Substitutions in a Nanobody Directed at an XRE Family Transcriptional Regulator

The target is an XRE family transcriptional regulator from Mucilaginibacter; the sequence shown may be one domain of it. Residues are numbered sequentially along each chain, not by an antibody scheme.

Target sequence: MLNRKGMAFKPYLVKFFIFCFAPMAKHFISPEAIEIVSRNVRKYRTDKGVSMETLADLIGIEYTVIARLETKKSNPSISVVYAIAKALDISPSLLLSDIA

Starting nanobody: EVQLLESGGGLVQAGDSLRLSCAASGRTSGKDLMGWFRQAPGKEREFVAAIRWIIGSTYYADSVKGRFTISRDNAKNTVYLQMNSLKPEDTAIYYCAAPERFSSDSYSSPEVYAYWGQGTQVTVSS

Predicted structure:
């Protein structure tokens, strides 16, 4: 933040890069939704006989995106969820379906 | 870049069968989709069949359902179109095609496909 000269102009550049990245509110993360999507992606991917690596490659995303999604380590974007459904040739609604 | 080479066309009589082949070489980001289209004299190019071989889905135009079968040999990187019960209206230049990248758009739209073969002529006489 502080540098050693009365140069107000330089601190402003550094100050902007330090600006507040407050943690997002917990309501942007739903463990229930993550569980549902994780379970359904794994189910329909394995039903089609497609590995996580193959699914990621089909869509053009990194393997870790699929891996973190299926292990409940991420809150996947709606675009990623939609792309997974289209790559597996299933309705996107199946990925959000809470059916045991 | 992807290179597609069709083969197996020819002149046959109505009721006969032909099998077209499409050999693919090179890399493509649209790795699981390949389509067959055809263009009859004086007509627009039309969708015939498509396959998503990784998930095992096949798709057909209504005019060829029950008569044509699309399949793939992964070992040879070759897609086949088995055409049975051929009719004079099946006469066309047949093209195989592959997309540049994954697309959620319709497999039956030519705009999805970036790479096209040179085509093979199928002529069905009555």
């Amino acid at each position: 933040m502080l540098n050693r000269k009365g140069m107000a102009f330089k601190p402003y550049l550094v100050k902007f890069f330090i600006f507040c990245f407050a943690p997002m509110a917990k309501h942007f993360i739903s463990p229930e939704a993550i569980e549902i999507v994780s379970r359904n992606v794994r189910k329909y991917r394995t039903d089609k006989g497609v590995s996580m690596e193959t699914l990621a490659d089909l869509i053009g995303i990194e393997y870790t995106v699929i891996a973190r999604l299926e292990t409940k380590k991420s809150n996947p974007s709606i675009s990623v969820v939609y792309a997974i459904a289209k790559a597996l040739d299933i309705s996107p609604s199946l990925l959000l379906s809470d059916i045991a | 870049e992807v290179q597609l080479l069709e083969s197996g066309g020819g002149l046959v009589q109505a009721g006969d069968s032909l099998r077209l082949s499409c050999a693919a070489s090179g890399r493509t980001s649209g790795k699981d989709l390949m389509g067959w289209f055809r263009q009859a004299p004086g007509k627009e190019r039309e969708f015939v069949a498509a396959i998503r071989w990784i998930i095992g889905s096949t798709y057909y135009a209504d005019s060829v359902k029950g008569r044509f079968t699309i399949s793939r040999d992964n070992a040879k990187n070759t897609v086949y179109l088995q055409m049975n019960s051929l009719k004079p209206e099946d006469t066309a230049i047949y093209y195989c095609a592959a997309p540049e990248r994954f697309s959620s758009d319709s497999y039956s739209s030519p705009e999805v496909y970036a790479y096209w073969g040179q085509g093979t002529q199928v002529t069905v006489s009555s």

All structures and outcomes below were computed; every change in binding is a prediction, and none was measured.

1. Trial 1 made one substitution in CDR2 of the starting design, Ser57Ile. The variant was expected to be a weaker binder, and the parent was kept. In the parent, Ser57 hydrogen-bonded to the target's Asp89, an acidic loop residue. Isoleucine has no polar group in its side chain with which to replace that bond, which probably contributed to the loss. The model gave no reliable placement for the new residue.

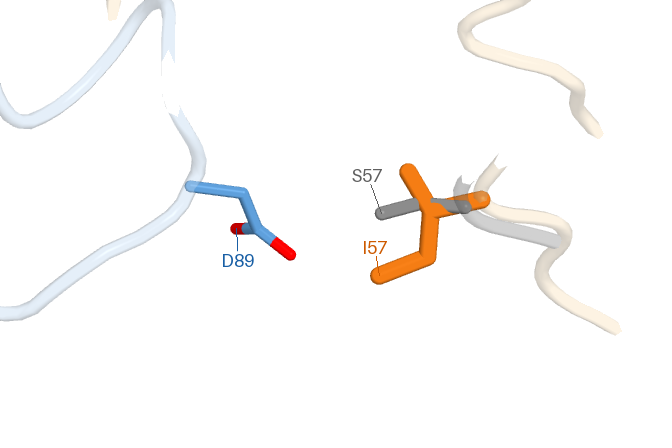
Ser57Ile from Trial 1, with the old side chain in gray, the new one in orange and the target's Asp89 in blue. Dashes in these pictures mark polar contacts in a single prediction; the text goes by what most predictions agree on, which may be fewer bonds.

2. Trial 2 turned to CDR1 with Asp32Trp. This substitution was expected to hurt binding, so the parent did not change. Asp32 had rested against the target's Leu58, a helix residue. Tryptophan is much larger, and a likely reading is that the surface around it had no room for the added bulk. The predicted pose was too uncertain to show where the ring went.

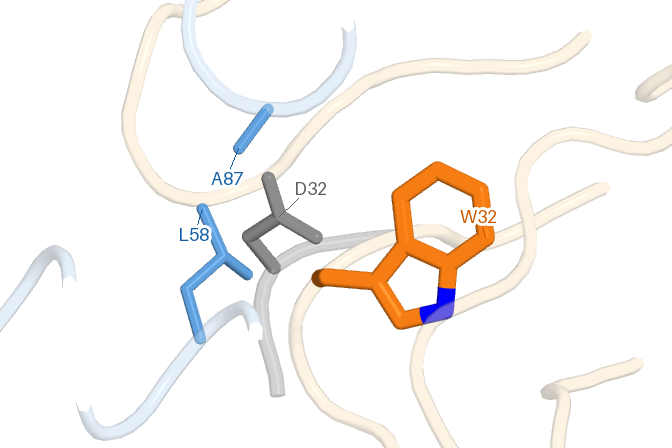
Asp32Trp from Trial 2, drawn with the target's Leu58 and Ala87.

3. Trial 3 combined Ile55Val and Ser57Asn in CDR2 with Phe102Leu in CDR3. Together they were expected to give a weaker binder, and the parent stood. Ile55 had packed against the target's Leu88 and Asp89, Ser57 had bonded to Asp89, and Phe102 had covered Leu58, Ile59, Lys86 and Ala87. None of the replacements was placed with confidence, and the trial cannot say which of them did the damage.

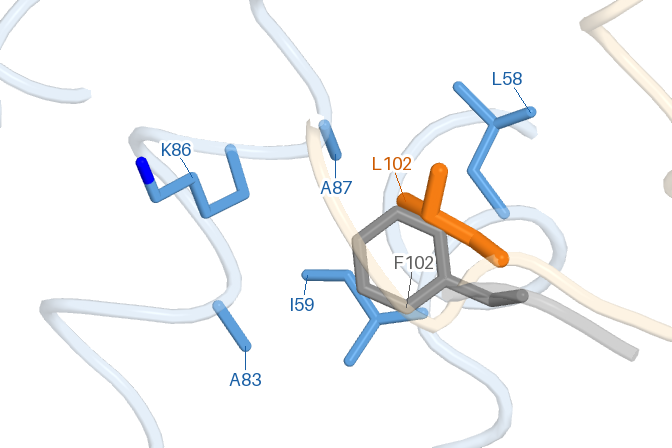
Phe102Leu from Trial 3, drawn with the target's Leu58, Ile59, Ala83, Lys86 and Ala87.

4. Trial 4 tested Ile55Leu alone. It was expected to hurt, and the parent was retained. The parent's Ile55 lay against the target's Leu88 and Asp89. Leucine is equally greasy and has the same number of atoms, so only the branching of the side chain differed. With no dependable pose for Leu55, the contacts do not explain the result.

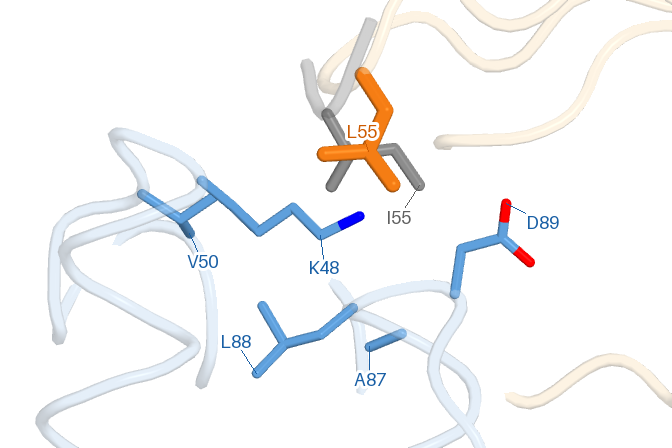
Ile55Leu from Trial 4, drawn with the target's Lys48, Val50, Ala87, Leu88 and Asp89.

5. Trial 5 replaced the CDR3 aromatic in Phe102Val. The result was expected to be a weaker binder, leaving the parent in place. Phe102 had spread over the target's Leu58, Ile59 and Ala87 and the neighboring Lys86. Valine is smaller and lacks the flat ring, so it probably covered less of this greasy patch, although its own position was not modelled reliably.

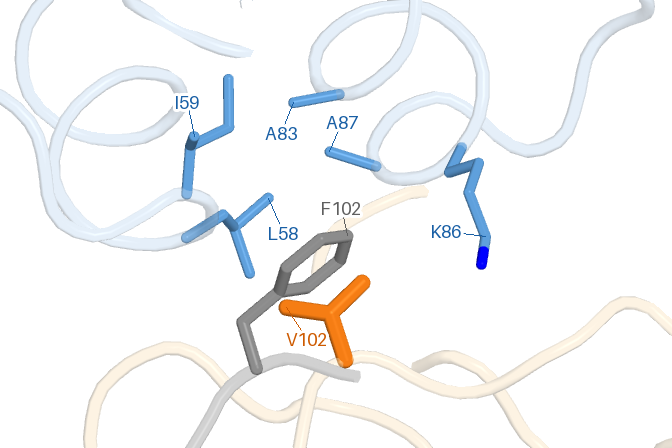
Phe102Val from Trial 5, drawn with the target's Leu58, Ile59, Ala83, Lys86 and Ala87.

6. Trial 6 brought together Asp32Asn, Ser57Thr and Phe102Leu, one substitution in each CDR. The set was expected to weaken binding, and the parent was unchanged. It disturbed the contact of Asp32 with the target's Leu58, the hydrogen bond from Ser57 to Asp89 and the broad packing of Phe102. Threonine keeps a hydroxyl like serine's, so lost polarity at position 57 is not an obvious cause. The contributions cannot be separated.

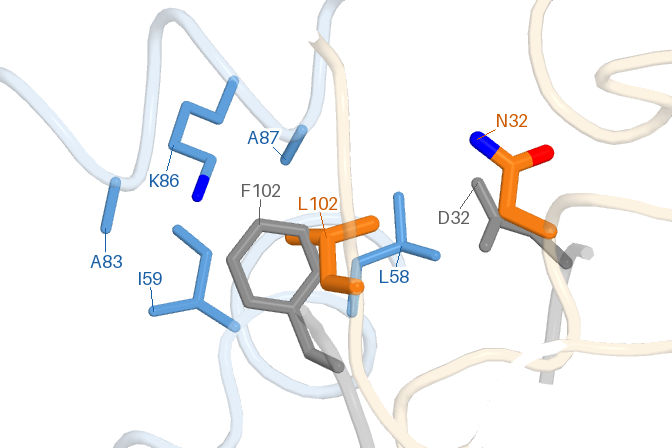
Phe102Leu and Asp32Asn from Trial 6, drawn with the target's Leu58, Ile59, Ala83, Lys86 and Ala87.

7. Trial 7 joined Trp53Arg in CDR2 to Pro99Ala and Phe102Leu in CDR3. Binding was expected to be about the same, and the parent was kept. Neither Trp53 nor Pro99 had touched the target steadily, and their replacements did not either. Leu102 held only Ala87 of the patch Phe102 had covered, while contacts from Ile55 to Leu88 and from Ser104 to Lys86 disappeared. In exchange, the side chain of the binder's Arg52 gained hydrogen bonds to the backbone of the target's Lys86 and Ala87, which may have offset the losses.

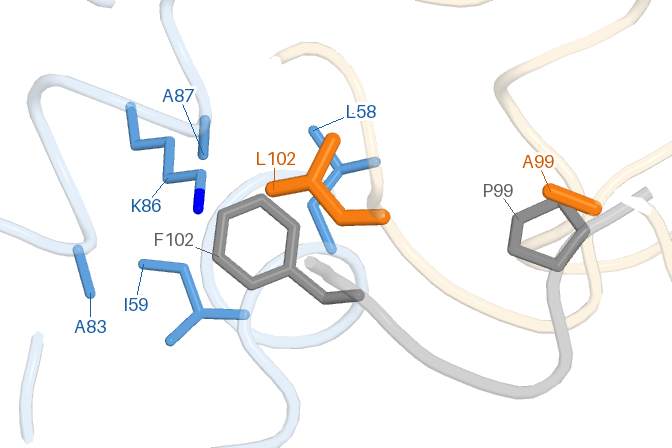
Phe102Leu and Pro99Ala from Trial 7, drawn with the target's Leu58, Ile59, Ala83, Lys86 and Ala87.

8. Trial 8 returned to CDR1 with Asp32Ala. The substitution was expected to hurt, and the parent remained. Alanine is smaller than aspartate and has less to lay against the target's Leu58. Size alone is an incomplete account, however, since the much larger tryptophan was also predicted to be worse in this same parent. The alanine variant had no trustworthy pose to settle the matter.

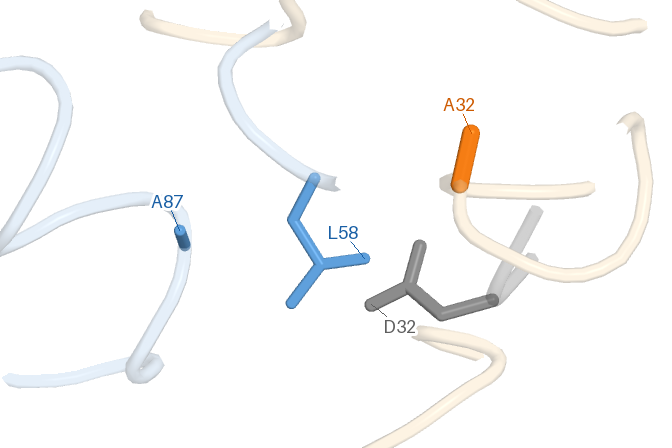
Asp32Ala from Trial 8, drawn with the target's Leu58 and Ala87.

9. Trial 9 made Ser57Asp and Tyr59His in CDR2 and Phe102Met in CDR3. The variant was expected to be a weaker binder, so the parent was not replaced. Ser57 and Tyr59 had both hydrogen-bonded to the target's Asp89. An aspartate at position 57 would bring a second negative charge towards that residue, a plausible source of repulsion. The other two substitutions may have contributed as well, and no clear new contacts were predicted.

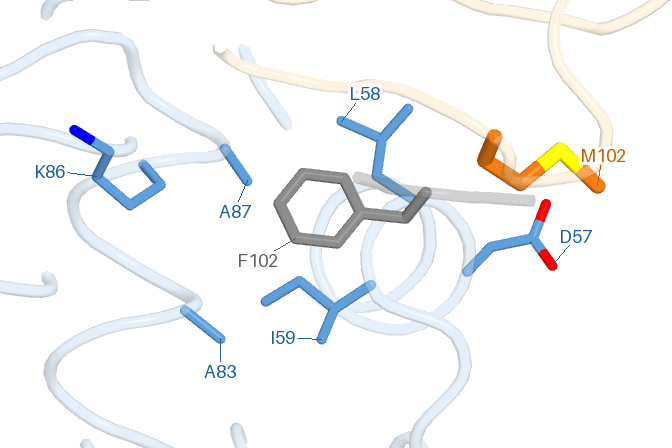
Phe102Met from Trial 9, laid onto the earlier design's pose and drawn with the target's Asp57, Leu58, Ile59, Ala83, Lys86 and Ala87.

10. Trial 10 paired Ser57Tyr and Tyr59Ala in CDR2 with Ser104Phe in CDR3. The combination was expected to hurt, and the parent carried on. Alanine cannot make the side-chain hydrogen bond that Tyr59 had made to the target's Asp89, which may be part of the reason. Ser104 had packed lightly on Lys86, but phenylalanine's effect there cannot be isolated, and its modelled position was unsure.

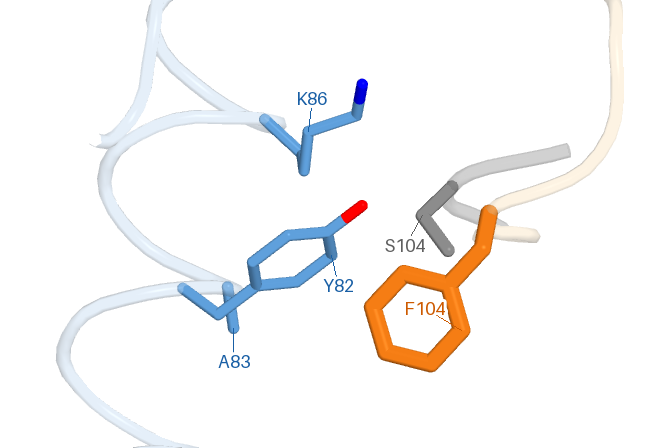
Ser104Phe from Trial 10, laid onto the earlier design's pose and drawn with the target's Tyr82, Ala83 and Lys86.

11. Trial 11 combined Asp32Trp in CDR1 with Ser104Ile and Tyr107Asp in CDR3. The variant was expected to be a far stronger binder and became the new parent. Trp32 now packed on the target's Leu58, Lys86 and Ala87, where Asp32 had met only Leu58. Ile104 kept the contact with Lys86, and Asp107, replacing a tyrosine without steady contacts, formed a salt bridge with that lysine. The binder's Arg52 also bonded to the backbone of Lys86, despite the like charges lying close. The new negative charge probably suited this basic residue, but the gain belongs to the set: Asp32Trp alone had been predicted to hurt.

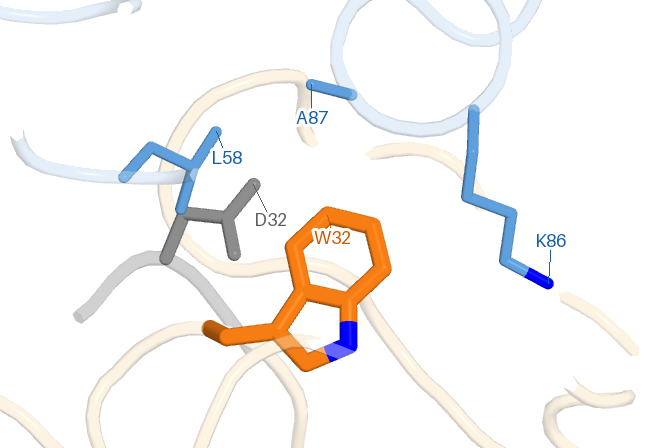
Asp32Trp from Trial 11, drawn with the target's Leu58, Lys86 and Ala87.

12. Trial 12 repeated Ile55Leu, now in the new parent. It was expected to help, and the variant became the parent. Ile55 had been touching only the target's Lys48; Leu55 kept that contact and added Leu88, a greasy partner suited to a greasy side chain. Nearby, Ile104 exchanged its packing on Lys86 for Tyr82. The same substitution had looked harmful in the starting design, so its predicted value depends on the surrounding residues.

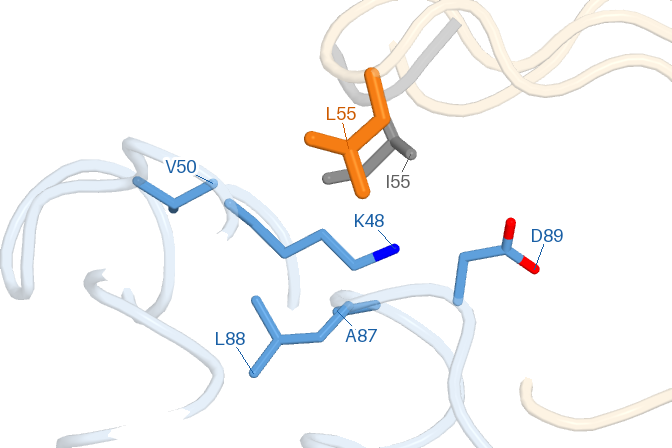
Ile55Leu from Trial 12, drawn with the target's Lys48, Val50, Ala87, Leu88 and Asp89.

13. Trial 13 made Ser57Ile and Tyr59Asp in CDR2 and Asp105Gly in CDR3. Together they were expected to give a stronger binder, which replaced the parent. Both hydrogen bonds to the target's Asp89 were lost, though Ile57 packed against it and Asp59 pointed to no steady partner. Gly105 preserved the backbone hydrogen bond to Lys86. New backbone hydrogen bonds ran from Gly30 to the target's Asp57 and from Ile104 to Lys86, and these may have repaid the loss. No single substitution can be credited.

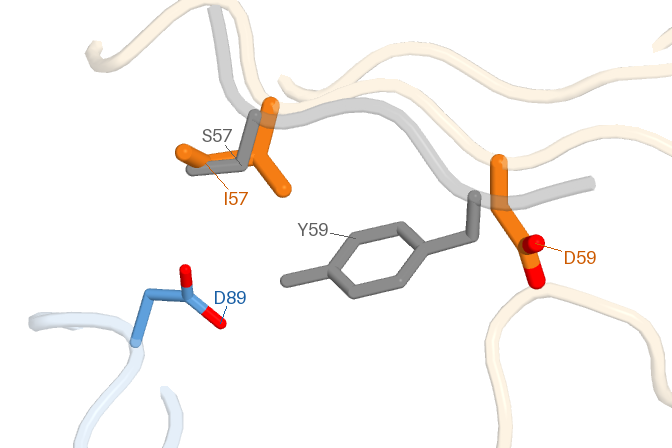
Ser57Ile and Tyr59Asp from Trial 13, drawn with the target's Asp89.

14. Trial 14 combined Leu55Ile and Ile57Ser in CDR2 with Phe102Tyr in CDR3. The set was expected to make a far weaker binder, and the parent was kept. Two substitutions restored starting residues. The third kept an aromatic ring but added a polar hydroxyl to a side chain packed on Leu58, Ile59, Ala83, Lys86 and Ala87 of the target. That hydroxyl may have been unwelcome, but the trial does not isolate it.

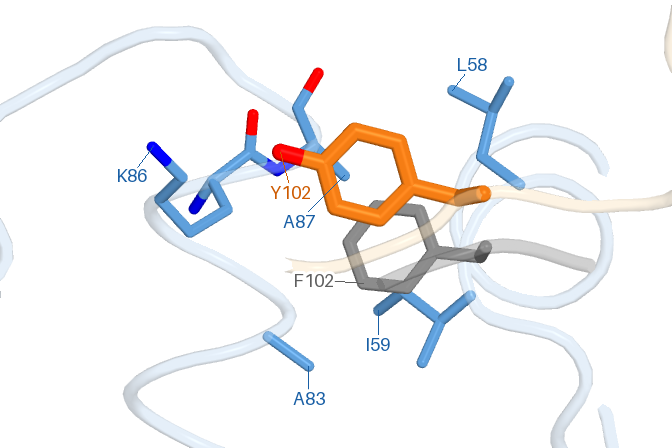
Phe102Tyr from Trial 14, drawn with the target's Leu58, Ile59, Ala83, Lys86 and Ala87.

15. Trial 15 introduced Trp32Asp, Leu55Gly and Phe102Leu, one in each CDR. Binding was expected to be far weaker, and the parent stayed. Trp32 had packed on the target's Leu58, Lys86 and Ala87, Leu55 on Lys48 and Leu88, and Phe102 across the central patch. All three replacements were smaller, and glycine has no side chain at all, so a broad loss of greasy contact is the likely reason.

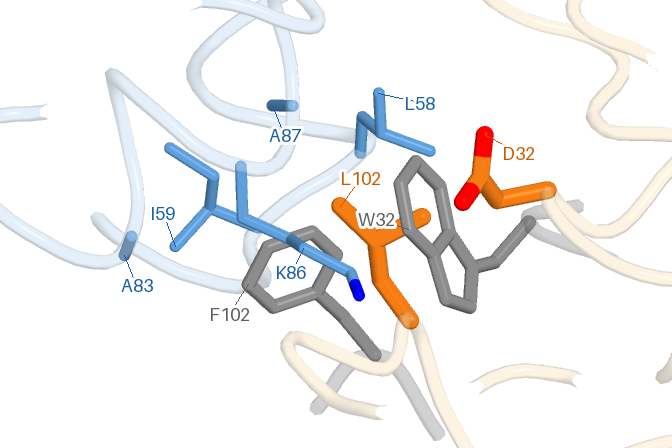
Phe102Leu and Trp32Asp from Trial 15, laid onto the earlier design's pose and drawn with the target's Leu58, Ile59, Ala83, Lys86 and Ala87.

16. Trial 16 tested Phe102Ile by itself. The substitution was expected to hurt badly, and the parent did not move. Isoleucine is greasy, as phenylalanine is, but it is smaller and has no aromatic ring. Greasiness alone therefore seems insufficient against Leu58, Ile59, Ala83, Lys86 and Ala87, in keeping with the predicted loss for valine at this position.

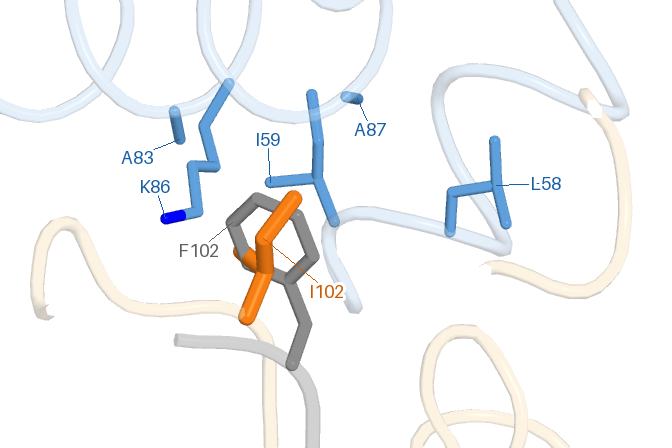
Phe102Ile from Trial 16, drawn with the target's Leu58, Ile59, Ala83, Lys86 and Ala87.

17. Trial 17 made the single CDR3 substitution Ile104Asp. A far weaker binder was expected, and the parent was retained. Ile104 had packed on the target's Tyr82 and Lys86, with its backbone also hydrogen-bonded to Lys86. Aspartate could in principle attract the lysine, but it gives up the greasy surface, which probably mattered more here.

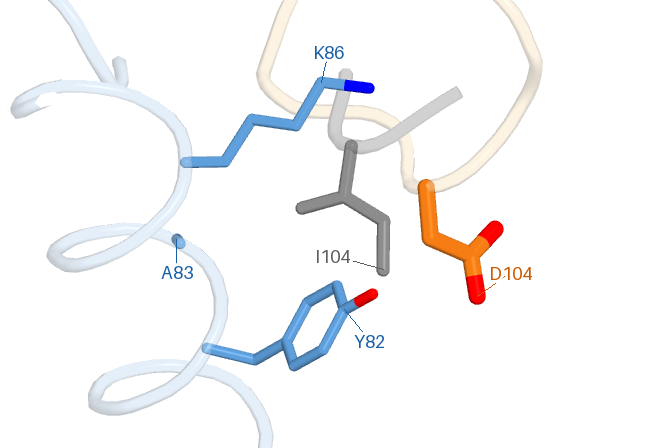
Ile104Asp from Trial 17, drawn with the target's Tyr82, Ala83 and Lys86.

18. Trial 18 joined Gly30Val and Lys31Arg in CDR1 to Leu55Trp in CDR2. The variant was expected to bind far more weakly, so the parent remained. Gly30 had supplied a backbone hydrogen bond to the target's Asp57, Lys31 had only grazed Leu58, and Leu55 had packed on Lys48 and Leu88. Tryptophan may have been too bulky for leucine's place, but the three effects are entangled.

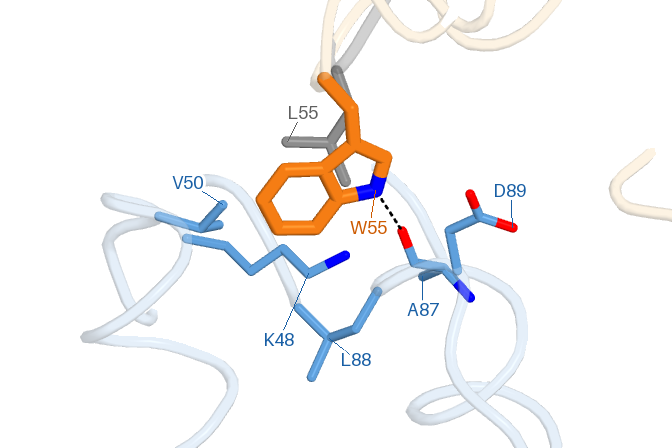
Leu55Trp from Trial 18, drawn with the target's Lys48, Val50, Ala87, Leu88 and Asp89.

19. Trial 19 made one substitution in CDR3, Asp107Asn. It was expected to hurt badly, and the parent was kept. Asn107 still hydrogen-bonded to the target's Lys86, but without a negative charge it could not maintain the salt bridge. Because the two side chains are nearly the same size, the lost charge is the likeliest reason for the predicted drop.

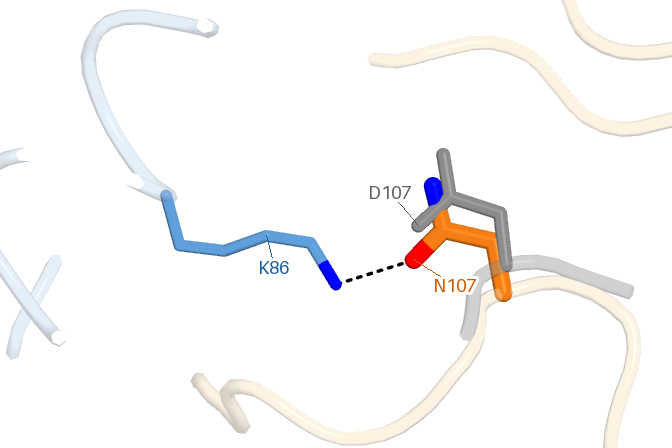
Asp107Asn from Trial 19, drawn with the target's Lys86.

The best design overall was the one from Trial 13, expected to be a far stronger binder than the starting nanobody. It carries Asp32Trp, Ile55Leu, Ser57Ile, Tyr59Asp, Ser104Ile, Asp105Gly and Tyr107Asp, and its modelled interface is only moderately certain.

Final nanobody: EVQLLESGGGLVQAGDSLRLSCAASGRTSGKWLMGWFRQAPGKEREFVAAIRWILGITDYADSVKGRFTISRDNAKNTVYLQMNSLKPEDTAIYYCAAPERFSIGSDSSPEVYAYWGQGTQVTVSS

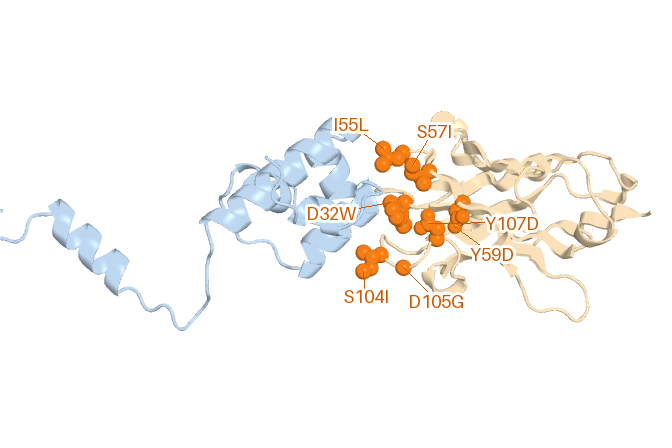
The whole final complex, with the target in pale blue, the binder in pale orange and the side chains that differ from the start as orange spheres.

What this target wants from a binder

The predictions favor a greasy, partly aromatic surface against the target's Leu58, Ile59 and Ala87, with a negative charge beside Lys86. Position 102 is the clearest case. Phenylalanine should be kept, since valine and isoleucine each looked worse alone; leucine broke even only in company with other changes.

At position 107, aspartate is favored over asparagine, which points to charge and not merely hydrogen bonding. At 104, isoleucine suits Tyr82 and Lys86, and aspartate is to be avoided. Tryptophan at 32 is favored only alongside the changes at 104 and 107, as it looked harmful alone in the starting design. Leucine at 55 likewise depended on its setting, and glycine or tryptophan there appeared only in losing combinations.

Near Asp89 the lesson is less certain. Isoleucine at 57 was predicted to hurt alone but was accepted together with Tyr59Asp and Asp105Gly. The backbone contacts of Gly30 and Gly105 seem worth preserving, though neither position was tested alone. The broader advice is to retest a rejected substitution once its neighbors have changed.